The binder covered a mostly helical patch on bacterial molybdenum cofactor biosynthesis protein B. Two helices and their neighboring loops made up most of this surface, which mixed charged side chains with a few nonpolar ones.

The target sequence: MIKTAILTVSDTCSQGDRQDVSGRTIVEMLPEDEFEICEKKIVPDDLDAIACELRRLSDEAGVDVVLTTGGTGLGPRDITPEATASVCKRMAPGFGEMMRVEGFRKTRKAILSRGTAGVCGKTLIINLPGSPKAVTESLEIILDVLPHAVKMMLGGGH

The starting binder, a 90-residue miniprotein: GGVSEFIDRLIRRLAKKLDGLGVLYLAAEFIDELDEDLAAFLVEALAKKLTEEEAREYYQEVIYEHDFDTEEEKKQFKEFFQKLIERLNQ

All structures and binding outcomes here were predicted from models, not measured.

At the start, the binder's first helix lay across target Arg24, Thr25, Glu28 and Met29. Its second helix reached target Arg18, Pro132 and Lys133, and loop aspartates paired with target Lys109 and Lys133. Each step was applied to the working design, the best one so far.

The first step changed binder Arg13 to Gln, and the predicted verdict was an impaired binder. In the first helix, arginine had formed a salt bridge with target Glu28, which the shorter, neutral glutamine hardly reached. Losing that charge pair was the likely cost, and Arg13 stayed.

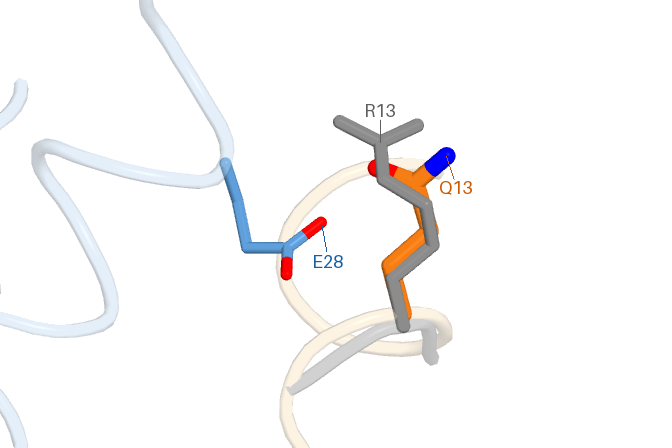
Binder Arg13 to Gln beside target Glu28, with the old side chain in gray, the new one in orange and target residues in blue. These views use one predicted model apiece and draw its polar contacts as dashes; a bond that most other predictions lack is treated as absent in the text.

Glu5 to Pro likely made the binder neither tighter nor looser. Neither residue kept a steady hold on the target. Proline can strain a helix, but may have been tolerated this near the start of one. Some nearby packing was lost, binder Glu29 gained a hydrogen bond to target Ser131, and the mutation was set aside.

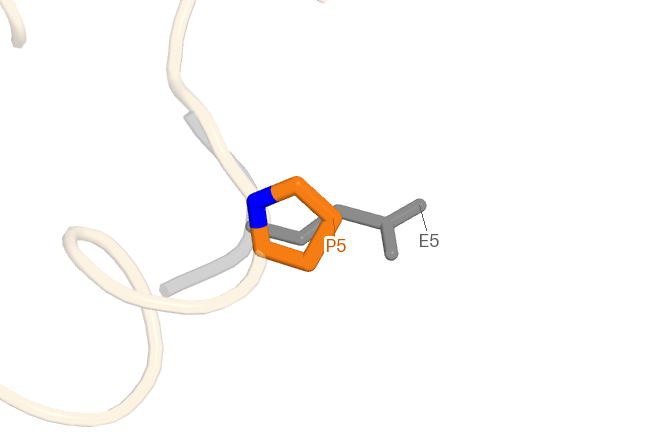
Binder Glu5 to Pro, with no target residue close enough to draw.

For Asp19 to Ser, the predicted change in binding was a large decrease. This loop residue kept its backbone hydrogen bond to target Gln19 and traded packing against it for another hydrogen bond. That hardly explained so large a drop, though aspartate may have helped shape the loop.

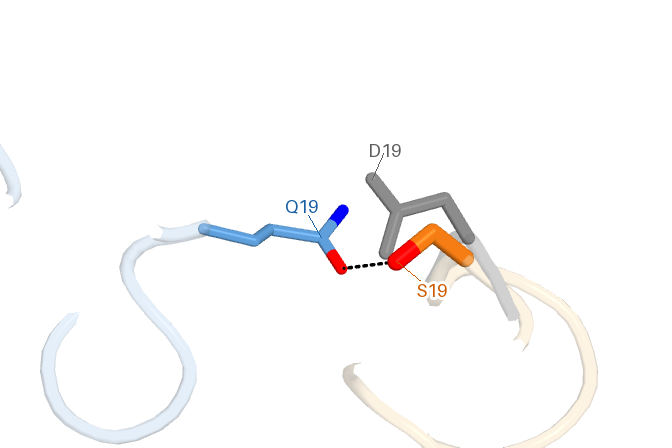
Binder Asp19 to Ser beside target Gln19.

Against the working design, Phe6 to Leu with Phe30 to Val likely lost heavily on binding. Phe6 had rested on target Met29 and Glu140, and Phe30 on Pro132 and Lys133. With both rings replaced by smaller side chains, the binder could not be placed reliably, and neither mutation could be singled out.

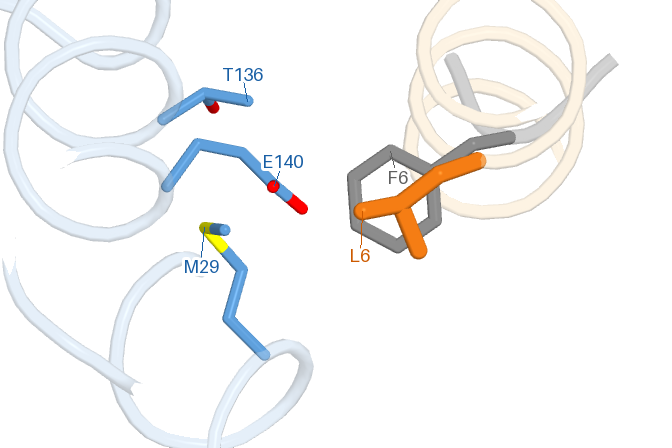
Binder Phe6 to Leu near target Met29, Thr136 and Glu140.

The binder bearing Leu46 to Ile was predicted to engage the target more tightly. This third-helix position had no lasting target contact in either form, but binder Glu65 gained a salt bridge to target Arg18. The branched isoleucine may have adjusted how the binder's helices sat together. Ile46 joined the working design.

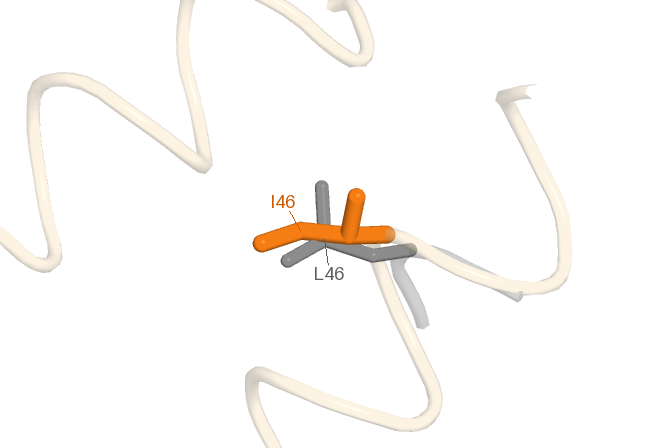
Binder Leu46 to Ile, with no target residue close enough to draw.

The computed call for Phe30 to Ile was a large loss. Without the second helix's ring against target Pro132 and Lys133, no dependable bound arrangement emerged. A hydrophobic side chain was apparently not enough, and the site seemed to need a broader, flatter one.

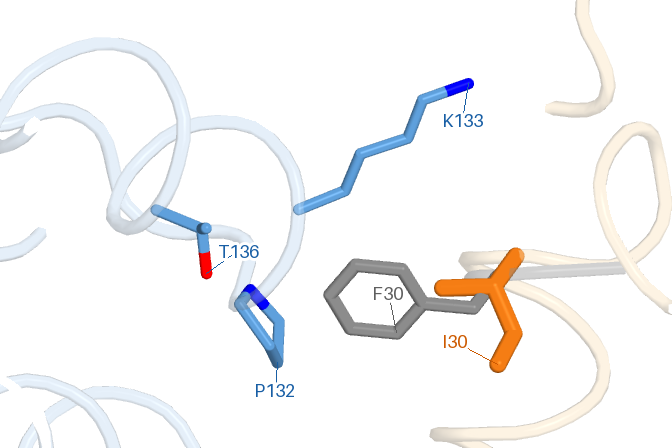
Binder Phe30 to Ile near target Pro132, Lys133 and Thr136.

Glu29 to Asp with Asp69 to Gly gave an equivalent binder in the model. Asp29 kept the hydrogen bond to the backbone of target Lys133, packing on that residue instead of Ser131 and Pro132. Gly69 gave up a salt bridge to target Lys109, which was therefore perhaps dispensable. Neither mutation was kept.

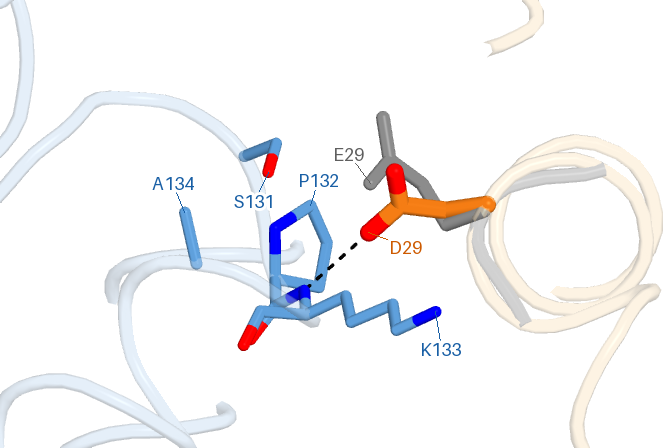
Binder Glu29 to Asp near target Ser131, Pro132, Lys133 and Ala134.

Leu14 to Asp with Phe30 to Trp likely made a far looser binder. Leu14 had packed on target Arg24 and Thr25, and Phe30 on Pro132 and Lys133. The double mutant had no trustworthy placement, so its contacts could not show which change was responsible.

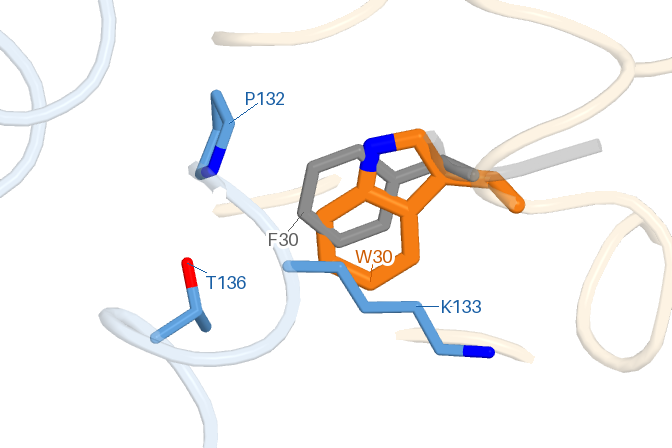
Binder Phe30 to Trp near target Pro132, Lys133 and Thr136.

For Phe30 to Trp alone, predicted binding increased. The larger ring packed on target Lys133 and Thr136 rather than Pro132 and Lys133, and binder Glu33 gained a salt bridge to Lys133. Tryptophan probably covered this surface better, and it was carried forward. That pointed to Asp14 in the previous step, where a charge had replaced a packed leucine.

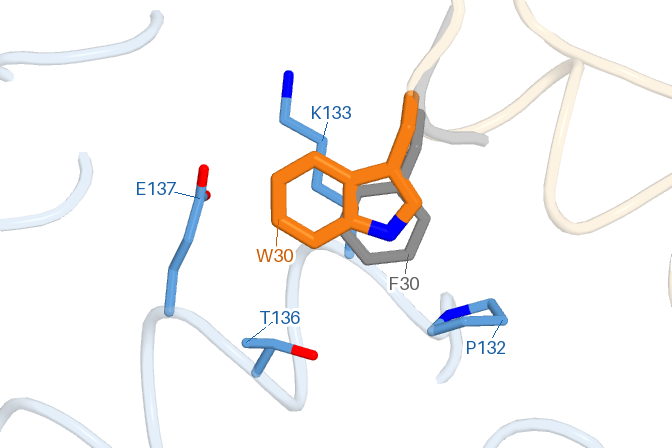
Binder Phe30 to Trp near target Pro132, Lys133, Thr136 and Glu137.

Glu29 to Asp, now beside Trp30, likely tied with the working design. The shorter acid still bonded to the backbone of target Lys133 but let go of Ser131 and Pro132, and binder Glu65 lost its salt bridge to target Arg18. These contacts seemed to matter little, and Glu29 stayed.

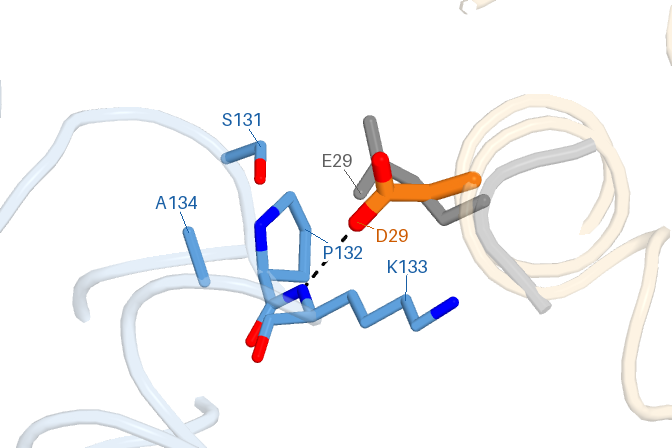
Binder Glu29 to Asp near target Ser131, Pro132, Lys133 and Ala134.

With Ile7 to Gln and Tyr25 to Glu, the binder was expected to hold the target more tightly. In the first helix, Gln7 replaced packing on target Thr136 and Glu140 with a hydrogen bond to Glu140. In the second, Glu25 turned a hydrogen bond with target Arg18 into a salt bridge, and binder Leu21 also came to rest on that arginine. Both mutations suited their charged partners and both were kept, though the credit could not be divided.

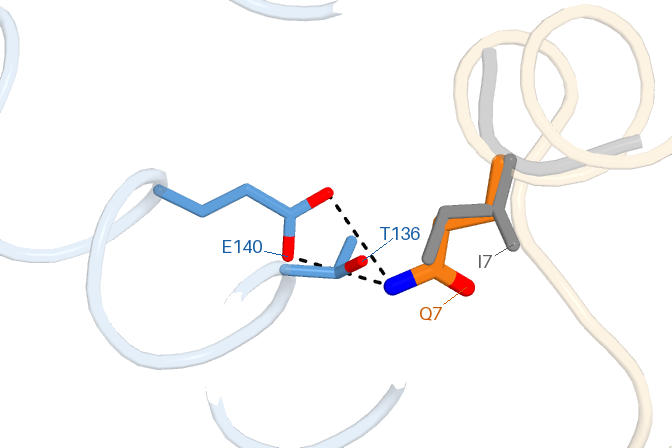
Binder Ile7 to Gln near target Thr136 and Glu140.

The computed call for Glu29 to Asp on this new background was no change. Aspartate preserved the hydrogen bonds to target Ser131 and the Lys133 backbone, suggesting that either length of acid would serve. The working design kept glutamate.

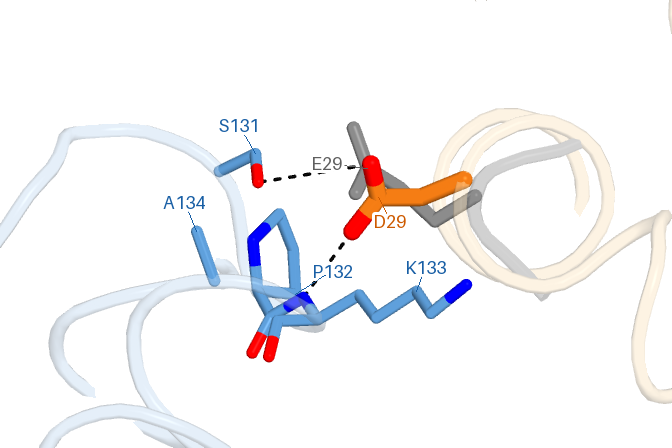
Binder Glu29 to Asp near target Ser131, Pro132, Lys133 and Ala134.

Glu25 to Lys with Glu29 to Tyr was predicted to be an equivalent binder. Lys25 put a positive charge beside target Arg18, whose salt bridges to binder positions 25 and 65 disappeared. Tyr29 packed on target Ser131 and Pro132 without the former hydrogen bonds. The contacts did not explain the tie: either the ring compensated or those polar links were worth little. Neither mutation was adopted.

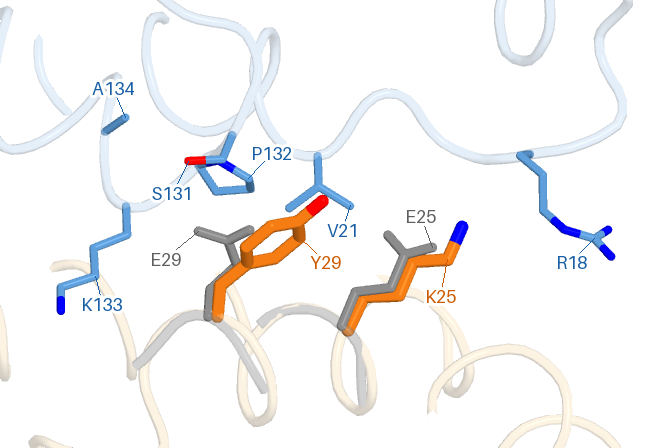
Binder Glu25 to Lys and Glu29 to Tyr near target Arg18, Val21, Ser131, Pro132, Lys133 and Ala134.

Reverting Gln7 to Ile and Trp30 to Phe likely made the binder much looser. Ile7 only grazed target Thr136 and Glu140, losing the hydrogen bond. Phe30 still packed on target Pro132, Lys133 and Thr136, but binder Glu33 lost its salt bridge to Lys133. This fitted the earlier preference for tryptophan without isolating either reversion, and both were dropped.

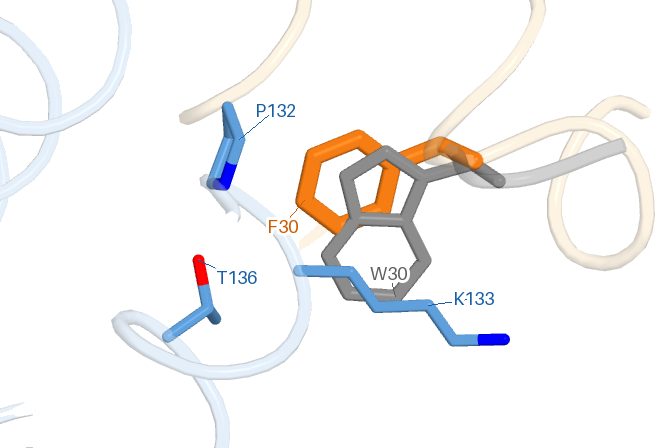
Binder Trp30 to Phe near target Pro132, Lys133 and Thr136.

For Val43 to Ile, the model showed essentially no change in binding. This third-helix position made no steady target contact before or after, and the extra carbon was apparently accommodated without benefit. Val43 remained.

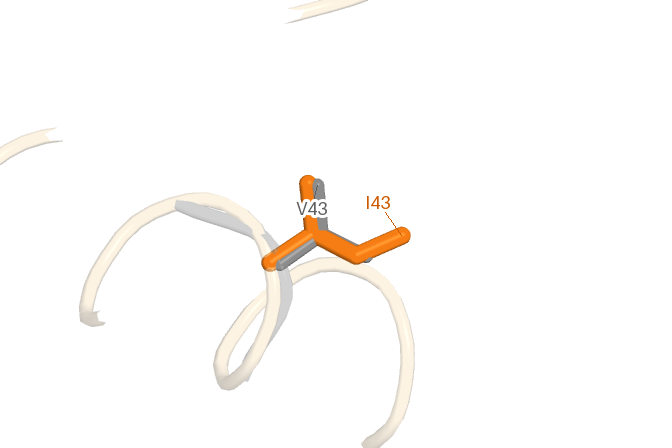
Binder Val43 to Ile, with no target residue close enough to draw.

Arg13 to Lys likely tied with the working design. Lysine lost arginine's hydrogen bond to the backbone of target Glu28 but kept the salt bridge. Set beside the glutamine result, this suggested that the positive charge was what counted. Arg13 was retained.

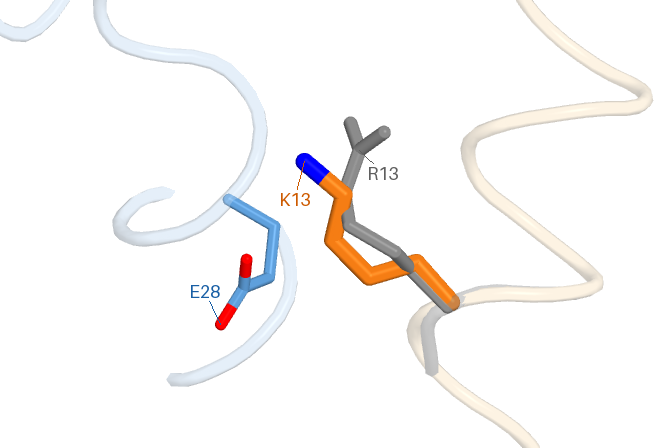
Binder Arg13 to Lys beside target Glu28.

The best design overall carried Ile7 to Gln, Tyr25 to Glu, Phe30 to Trp and Leu46 to Ile. It was predicted to bind far better than the start, with a confidently modeled interface.

Its sequence: GGVSEFQDRLIRRLAKKLDGLGVLELAAEWIDELDEDLAAFLVEAIAKKLTEEEAREYYQEVIYEHDFDTEEEKKQFKEFFQKLIERLNQ

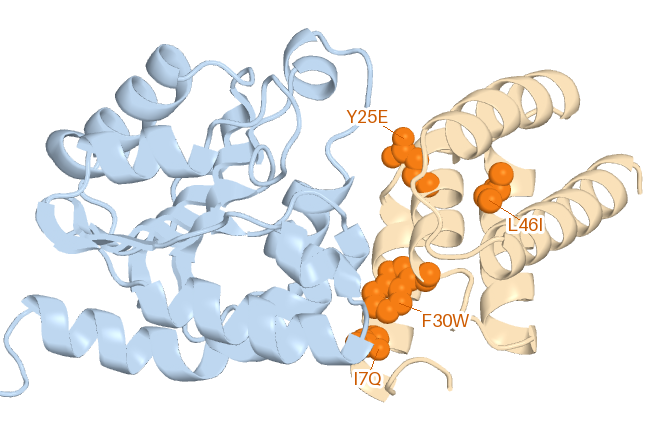
The final complex, with the target in pale blue, the binder in pale orange and side chains that differ from the start as orange spheres.

For this target, the predictions favored a large aromatic at binder position 30, best of all tryptophan, against target Lys133 and Thr136. They favored a positive charge at 13 for target Glu28, aspartate at 19 beside target Gln19, and isoleucine at 46 away from the interface. Binder Phe6, Leu10, Leu14 and Leu18 supplied the nonpolar face, though none was tested alone. Gln7 facing target Glu140 and Glu25 facing target Arg18 were favored as a pair, while positions 29 and 69 appeared forgiving. The changes to avoid were a small branched side chain at 30, loss of the charge at 13, serine at 19 and, by inference, an acid at 14.